# Changing a minibinder against a lactose-specific PTS IIa component

The target was the lactose-specific IIa component of the PTS system from Erysipelotrichales.

Target sequence: MEELEISLMQIISYSGEARSLCFEALQSYRDGDKEAGRKQYKDAEENLYTAKRAHSRILKQSANGEFDQISLLMVHAEDQMMASEIIYQMTRELFHCMSETKG

Starting minibinder: MSEEEELEELYELLKNMDLEDLIFLLIRLEKRQKNYSDDPELPEDFQKLVKEFKKLQKVAGKNPDDPDYDKYFDEFVKAAVKLIEKIRKKKQ

Structure prediction before any mutation:
Amino acid sequence: MEELEISLMQIISYSGEARSLCFEALQSYRDGDKEAGRKQYKDAEENLYTAKRAHSRILKQSANGEFDQISLLMVHAEDQMMASEIIYQMTRELFHCMSETKG
Amino acid sequence: MSEEEELEELYELLKNMDLEDLIFLLIRLEKRQKNYSDDPELPEDFQKLVKEFKKLQKVAGKNPDDPDYDKYFDEFVKAAVKLIEKIRKKKQ
């Protein structure tokens, strides 16, 4: 049970970092620093991957019947990871739009 | 992982959670501390954590650039780590 909360905090924390890095990457790209933007986007990918690994541990525990109930913290963690995944994917599309506009 | 390394990871996780994230954590911690109803210190520790959170919310709402924000956040994190570790030790 205590390990569950740590995994949920990892999902939330790494998802949030990935999301923040996506916005920073877009700002860097908009400011003309495409190298910083690409690095920040790569760092966002790594953070999201870490969140997904923690999420895989949650899914395994659920499949083994190791949960006693669903908590609001679990729901929040799922929502945060999905939001960060969507923002990550939309960041890539926005890069394409900004490149075409400048170009 | 050593106990010191676990505490450092917990601190870093908390630092990366925003105020809304922390509300969900507080709801979960309230339920957790109630599992140990024979320990009167846990409810007191939880109420202290809530008081620290409210101070943090107040500062963030008025002036998120307040130089004391980091101080209030550090006080909240210390209280949260204390409570989380105390709950972990109850399982032992």
């Amino acid at each position: 049970m205590e390990e569950l909360e740590i995994s949920l905090m990892q999902i939330i924390s790494y998802s949030g970092e990935a999301r923040s890095l996506c916005f920073e990457a877009l700002q860097s790209y908009r400011d003309g620093d495409k190298e910083a933007g690409r690095k920040q986007y790569k760092d966002a990918e790594e953070n999201l991957y870490t969140a997904k690994r923690a999420h895989s541990r949650i899914l395994k525990q659920s499949a083994n019947g190791e949960f006693d109930q669903i908590s609001l913290l679990m729901v929040h963690a799922e929502d945060q990871m999905m939001a960060s995944e969507i923002i990550y994917q939309m960041t890539r599309e926005l890069f394409h739009c900004m490149s075409e506009t400048k170009g | 992982m050593s106990e010191e390394e676990e505490l450092e990871e917990l601190y870093e996780l908390l630092k990366n959670m925003d105020l809304e994230d922390l509300i969900f954590l507080l709801i979960r911690l309230e339920k957790r501390q109630k599992n140990y109803s024979d320990d009167p210190e846990l409810p007191e520790d939880f109420q202290k954590l809530v008081k620290e959170f409210k101070k943090l919310q107040k500062v963030a709402g008025k002036n998120p650039d307040d130089p004391d924000y980091d101080k209030y956040f550090d006080e909240f994190v210390k209280a949260a780590v204390k409570l989380i570790e105390k709950i972990r030790k109850k399982k032992q």

Every structure and outcome here came from computer prediction, and no binding was measured.

## L14I/K31L

In the starting binder, L14 on helix 1 packed against target M9, and K31 on helix 2 hydrogen-bonded to target Q69. With L14I/K31L, predicted affinity fell sharply, and the model could not place the binder reliably. Isoleucine branches closer to the backbone and leucine cannot form lysine's hydrogen bond, so either change could have been responsible.

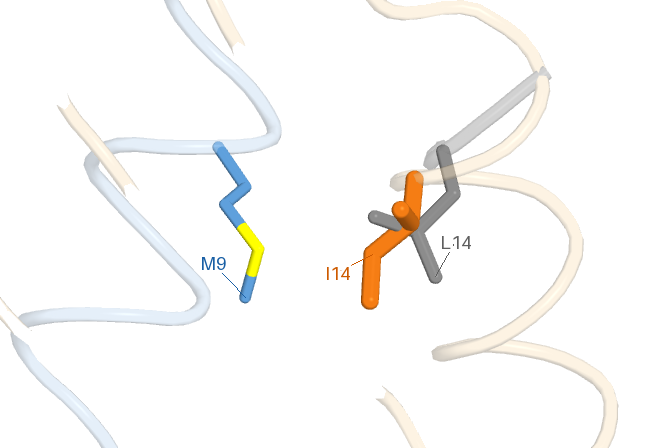
L14I beside target M9, with the old side chain gray, the new one orange and target residues blue, as in all the close-ups. The close-ups each come from a single predicted structure, whose polar contacts are dashed; a bond that most other predictions lack is treated as absent in the text.

## E4A

Binder E4, early in helix 1, had no lasting contact with the target. Changing it to alanine left predicted affinity about level. A4 made no steady contact either, suggesting that this position mattered little. The starting sequence remained the working design.

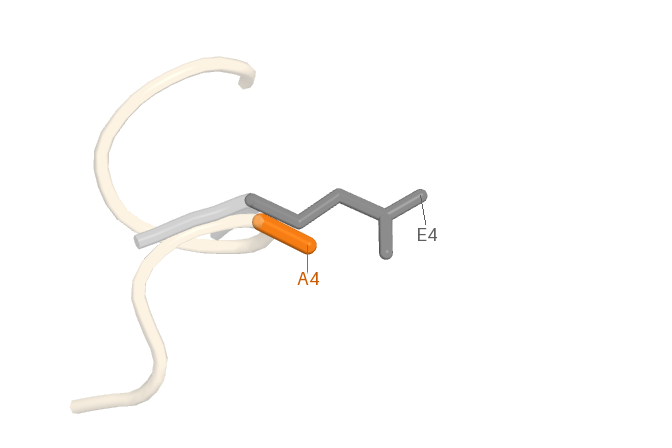
E4A, with no target residue near enough to draw.

## L25F/R88H

Binder L25 on helix 2 rested against target M9, while R88 on helix 4 grazed target E2. Changing both brought a large fall in predicted affinity, with no trustworthy binding arrangement. Phenylalanine may have crowded target M9, or the mostly neutral histidine may have weakened attraction to target E2. The pair was dropped.

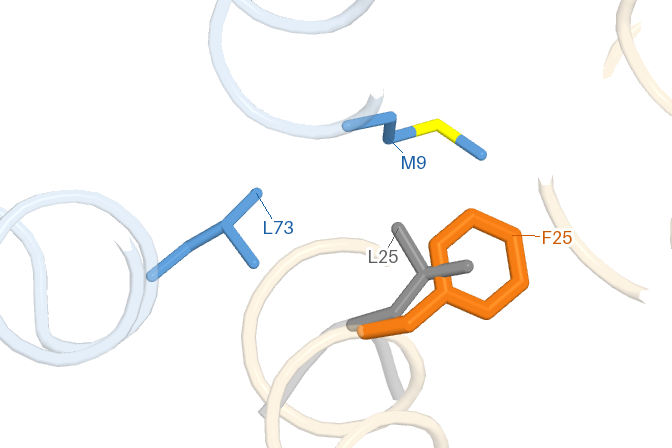
L25F with target M9 and L73.

## L13F/M17I

Binder L13 on helix 1 lay against target M9 and Q10, and M17, in the following loop, touched target M9 and I12. Predicted affinity fell steeply for L13F/M17I, and its docking was uncertain. Both new residues were hydrophobic, so shape was the likelier problem, though their effects could not be separated.

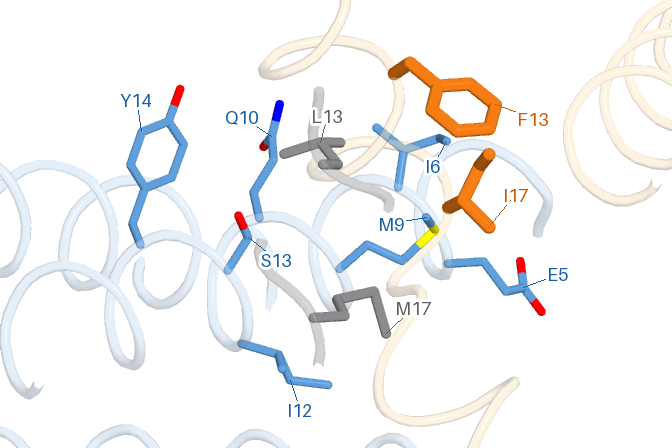
L13F/M17I laid onto the earlier design's pose, with target E5, I6, M9, Q10, I12, S13 and Y14.

## K91Y

Near the end of helix 4, binder K91 packed against target E2 and formed a salt bridge with it. Tyrosine here lowered predicted affinity. Y91 found no steady partner, and binder L13 and R28 lost their contacts with target M9 and S71, respectively. The positive charge probably helped anchor this edge, and lysine stayed.

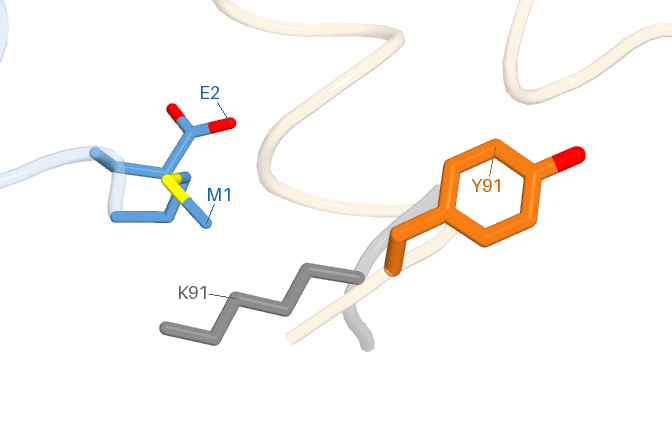
K91Y near target M1 and E2.

## F24L/R28G

On binder helix 2, F24 covered target L72, L73 and H76. Binder R28 touched target E5, S71 and L73, forming a salt bridge with the glutamate. Predicted affinity fell for F24L/R28G, which had no reliable placement and was set aside. Glycine removes the side chain and tends to destabilize helices, a plausible cause, but it was not tested alone.

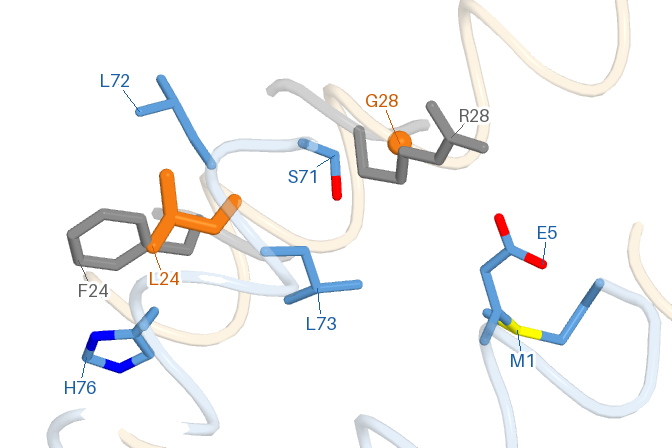
F24L/R28G with target M1, E5, S71, L72, L73 and H76.

## N16K/L25V

Binder N16, at the end of helix 1, packed against and hydrogen-bonded to target S13, while L25 contacted target M9. With N16K/L25V, predicted affinity rose, and this candidate became the working design.

Both new contacts were faint: K16 brushed target S13 and Y14, and V25 brushed target M9 and L73. Meanwhile, binder L13 left target M9 and gained packing and a backbone hydrogen bond with target S13. The benefit may have come from this resettling, but neither change could be credited alone.

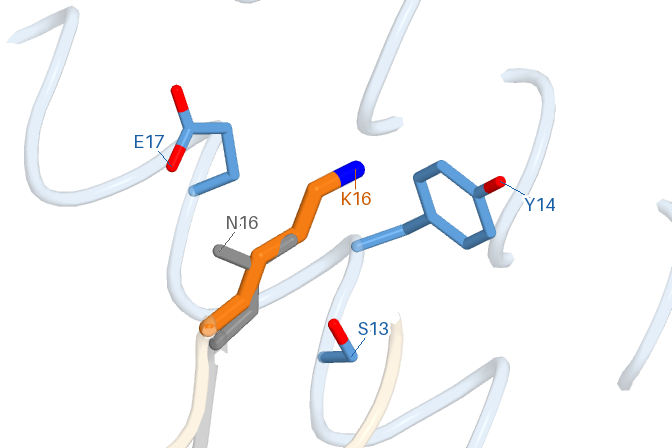
N16K with target S13, Y14 and E17.

## F24W/R88M

In the working design, F24 sat against target L72, L73 and H76, and R88 packed against target E2. F24W/R88M sent predicted affinity far down and left the complex poorly defined. Tryptophan may have been too bulky, while methionine removed a positive charge beside an acidic residue. Neither change was kept.

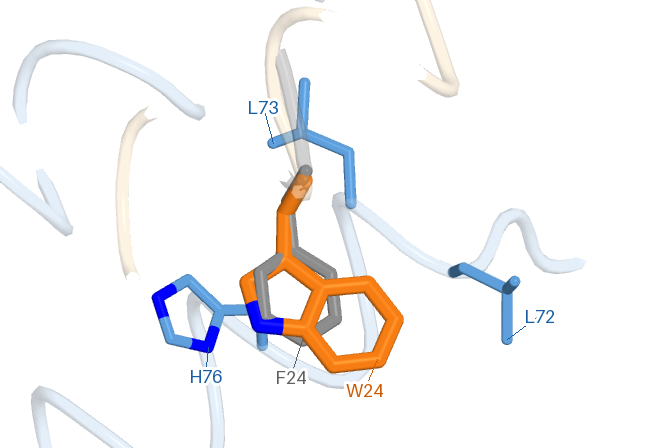
F24W facing target L72, L73 and H76.

## K16V

Binder K16 only skimmed target S13 and Y14. When it became valine, predicted affinity fell, even though V16 packed against target S13. Closer contact was evidently not enough. Lysine, which was retained, may have better suited the helix end or the charge of nearby target E17, although no salt bridge appeared.

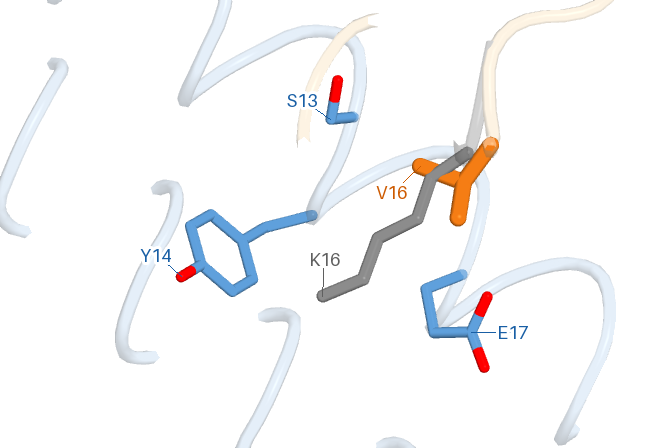
K16V with target S13, Y14 and E17.

## R28H

Binder R28 formed a salt bridge with target E5 and packed against target L73. Histidine in its place raised predicted affinity, and R28H joined the working design.

H28 hydrogen-bonded to target E5 and packed against both that residue and target L73. Elsewhere, binder R88 gained a salt bridge to target E5, binder L10 met target I6, and binder L13 returned to target M9. The compact ring probably allowed a closer fit while keeping a polar partner for the glutamate.

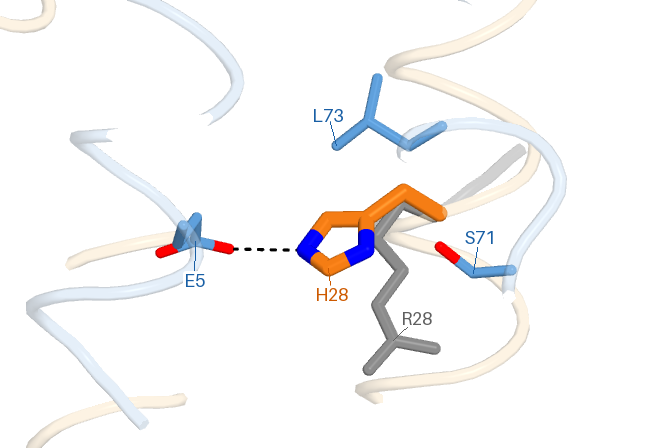
R28H with target E5, S71 and L73.

## K15M

Binder K15 on helix 1 made no persistent contact with the target. Predicted affinity rose with methionine, so K15M was carried forward. M15 had no steady target contact either, leaving the gain unexplained by the interface. An effect on the binder's own fold was one possibility.

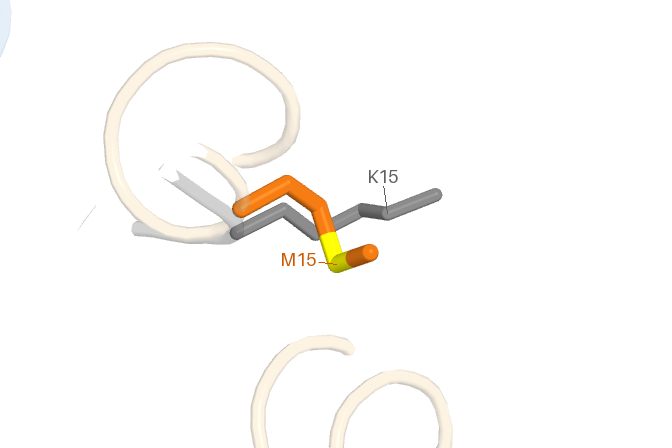
K15M, with no target residue within drawing range.

## L10P

Binder L10, within helix 1, packed against target I6. Proline caused a large fall in predicted affinity and was rejected. The binder shifted, P10 only grazed target I6 and M9, and binder E6 and E9 lost their packing on target I6. Binder R88 also lost its salt bridge to target E5. Proline lacks the backbone hydrogen that a helix uses for bonding, so it probably distorted this stretch.

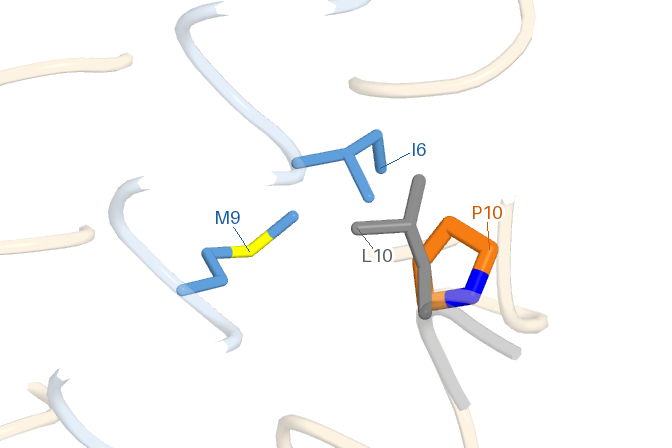
L10P with target I6 and M9.

## L10V

This candidate put valine in place of the same binder leucine, which rested on target I6. Predicted affinity barely moved, and the working design kept L10. V10 packed against target I6 and M9. A smaller hydrophobic residue was thus tolerated, supporting the idea that proline's problem lay in the backbone.

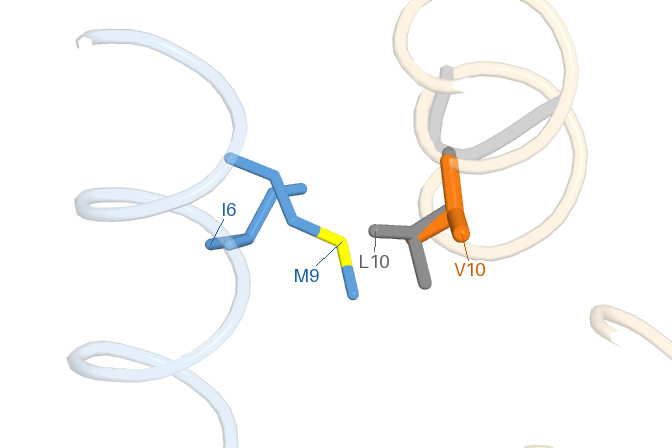
L10V with target I6 and M9.

## M17L

From its loop, binder M17 reached target M9 and I12. Leucine here produced a steep fall in predicted affinity and no dependable docking, so methionine stayed. This single change showed how sensitive the position was. Together with L13F/M17I, it suggested that a flexible, unbranched chain fitted where branched ones did not.

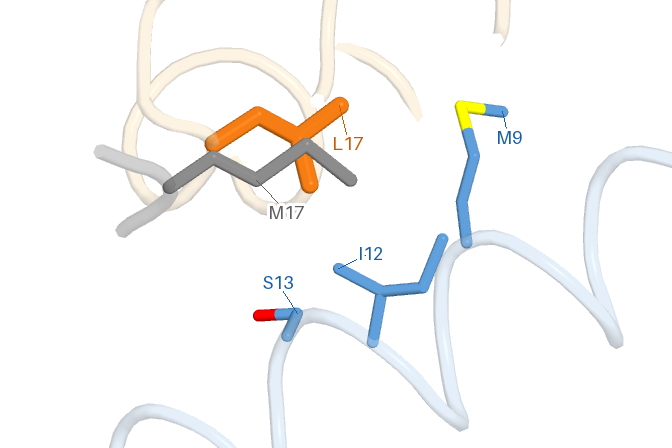
M17L with target M9, I12 and S13.

## F24V

Binder F24 now contacted target L72 and H76. With valine, predicted affinity held roughly steady, and the change was not adopted. V24 reached both residues as well as target L73, so an aromatic ring appeared unnecessary. In hindsight, this made R28G the likelier source of the fall with F24L/R28G.

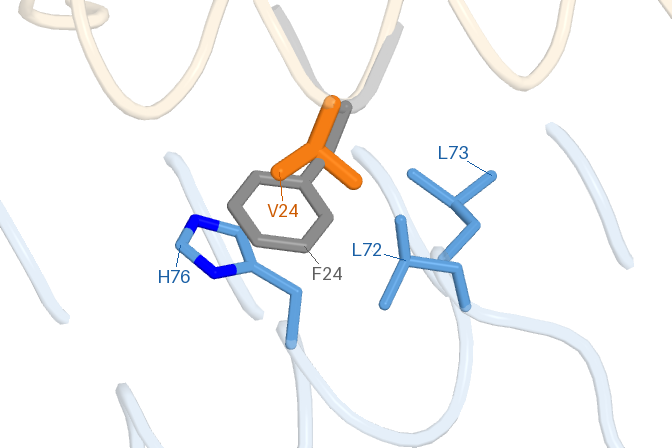
F24V with target L72, L73 and H76.

## D38G

Binder D38 lay in a loop and had no regular partner on the target. D38G made little difference to predicted affinity and was not kept. G38 also stayed clear of the target, and the loop presumably accommodated the added flexibility.

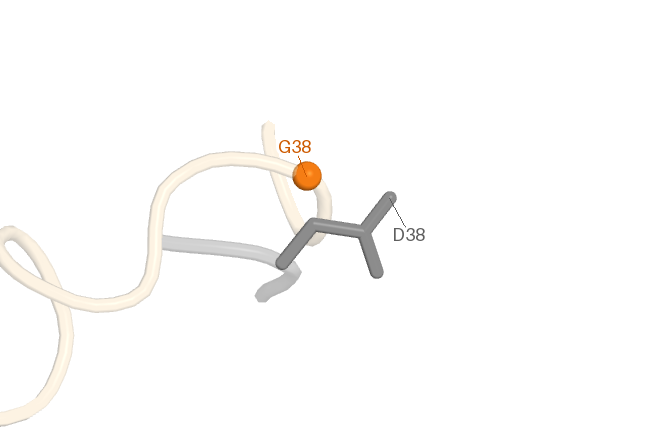
D38G, with no target residue close enough to show.

## E9Y

On helix 1, binder E9 packed against target I6 and hydrogen-bonded to target Q10. Predicted affinity was essentially unchanged by tyrosine, so E9 remained. Y9 packed against both residues and hydrogen-bonded to target Q10 and Y14. However, binder E6 now lay near the similarly charged target E2, and that repulsion may have offset the added contacts.

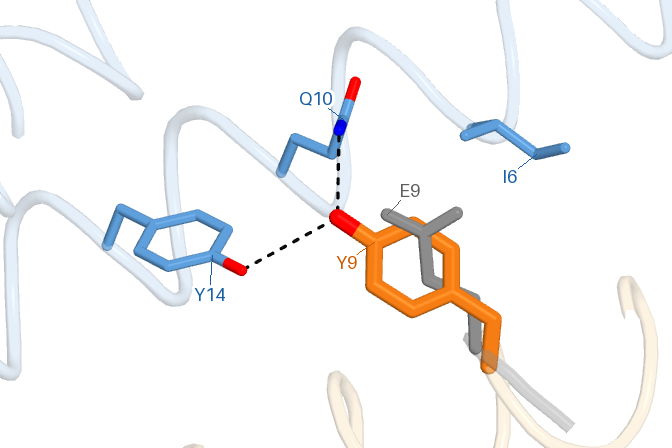
E9Y with target I6, Q10 and Y14.

## E6S/R32D

Binder E6 on helix 1 touched target I6, and R32 on helix 2 formed salt bridges with target E2 and E5. E6S/R32D left predicted affinity about where it was and was not carried forward. S6 scarcely reached target I6, while D32 put a negative charge near target E5. The contacts did not explain this tolerance, though removing the binder's E6 charge might have compensated.

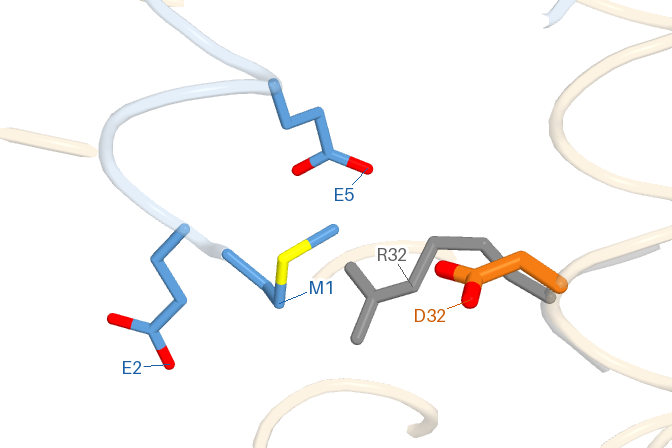
R32D with target M1, E2 and E5.

## The final design

The best design combined K15M, N16K, L25V and R28H. Its predicted affinity was far above that of the starting binder, and its interface was modelled with confidence.

Final sequence: MSEEEELEELYELLMKMDLEDLIFVLIHLEKRQKNYSDDPELPEDFQKLVKEFKKLQKVAGKNPDDPDYDKYFDEFVKAAVKLIEKIRKKKQ

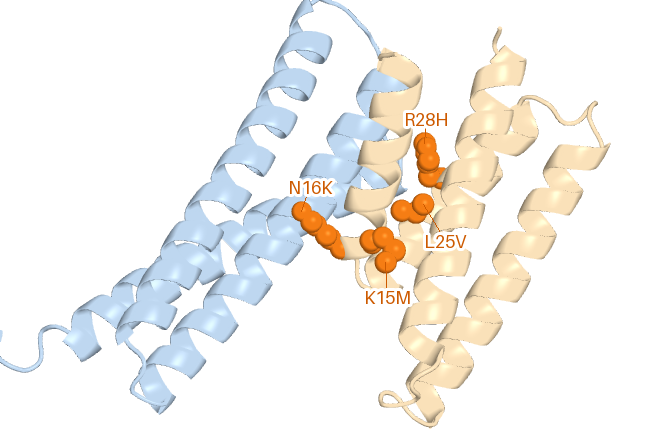
The final complex, with the target pale blue, the binder pale orange and the side chains that differ from the start shown as orange spheres.

## What this target wants from a binder

The predictions favored well-fitted hydrophobic side chains against target I6, M9 and I12, supplied by binder L10, L13, M17 and V25. Position 17 preferred methionine even to leucine, whereas position 10 accepted leucine or valine. Binder F24 and I27 covered the patch around target L72, with valine also sufficient at 24.

Polar contacts bordered this core. Binder E9 hydrogen-bonded to target Q10 and binder D21 to target H76, although position 21 was never varied. At acidic target E2 and E5, the predictions favored histidine at binder position 28 and lysine at 91. Binder R32 and R88 added salt bridges, though R32 was dispensable when changed alongside E6S. Lysine was preferred to valine at binder position 16, and methionine to lysine at 15, without clear support from contacts.

The predictions argued against proline within helix 1, branched replacements for M17 and trading away the charge of K91. Larger aromatics at binder positions 13, 24 and 25 also warranted caution, although each was tested only alongside another change.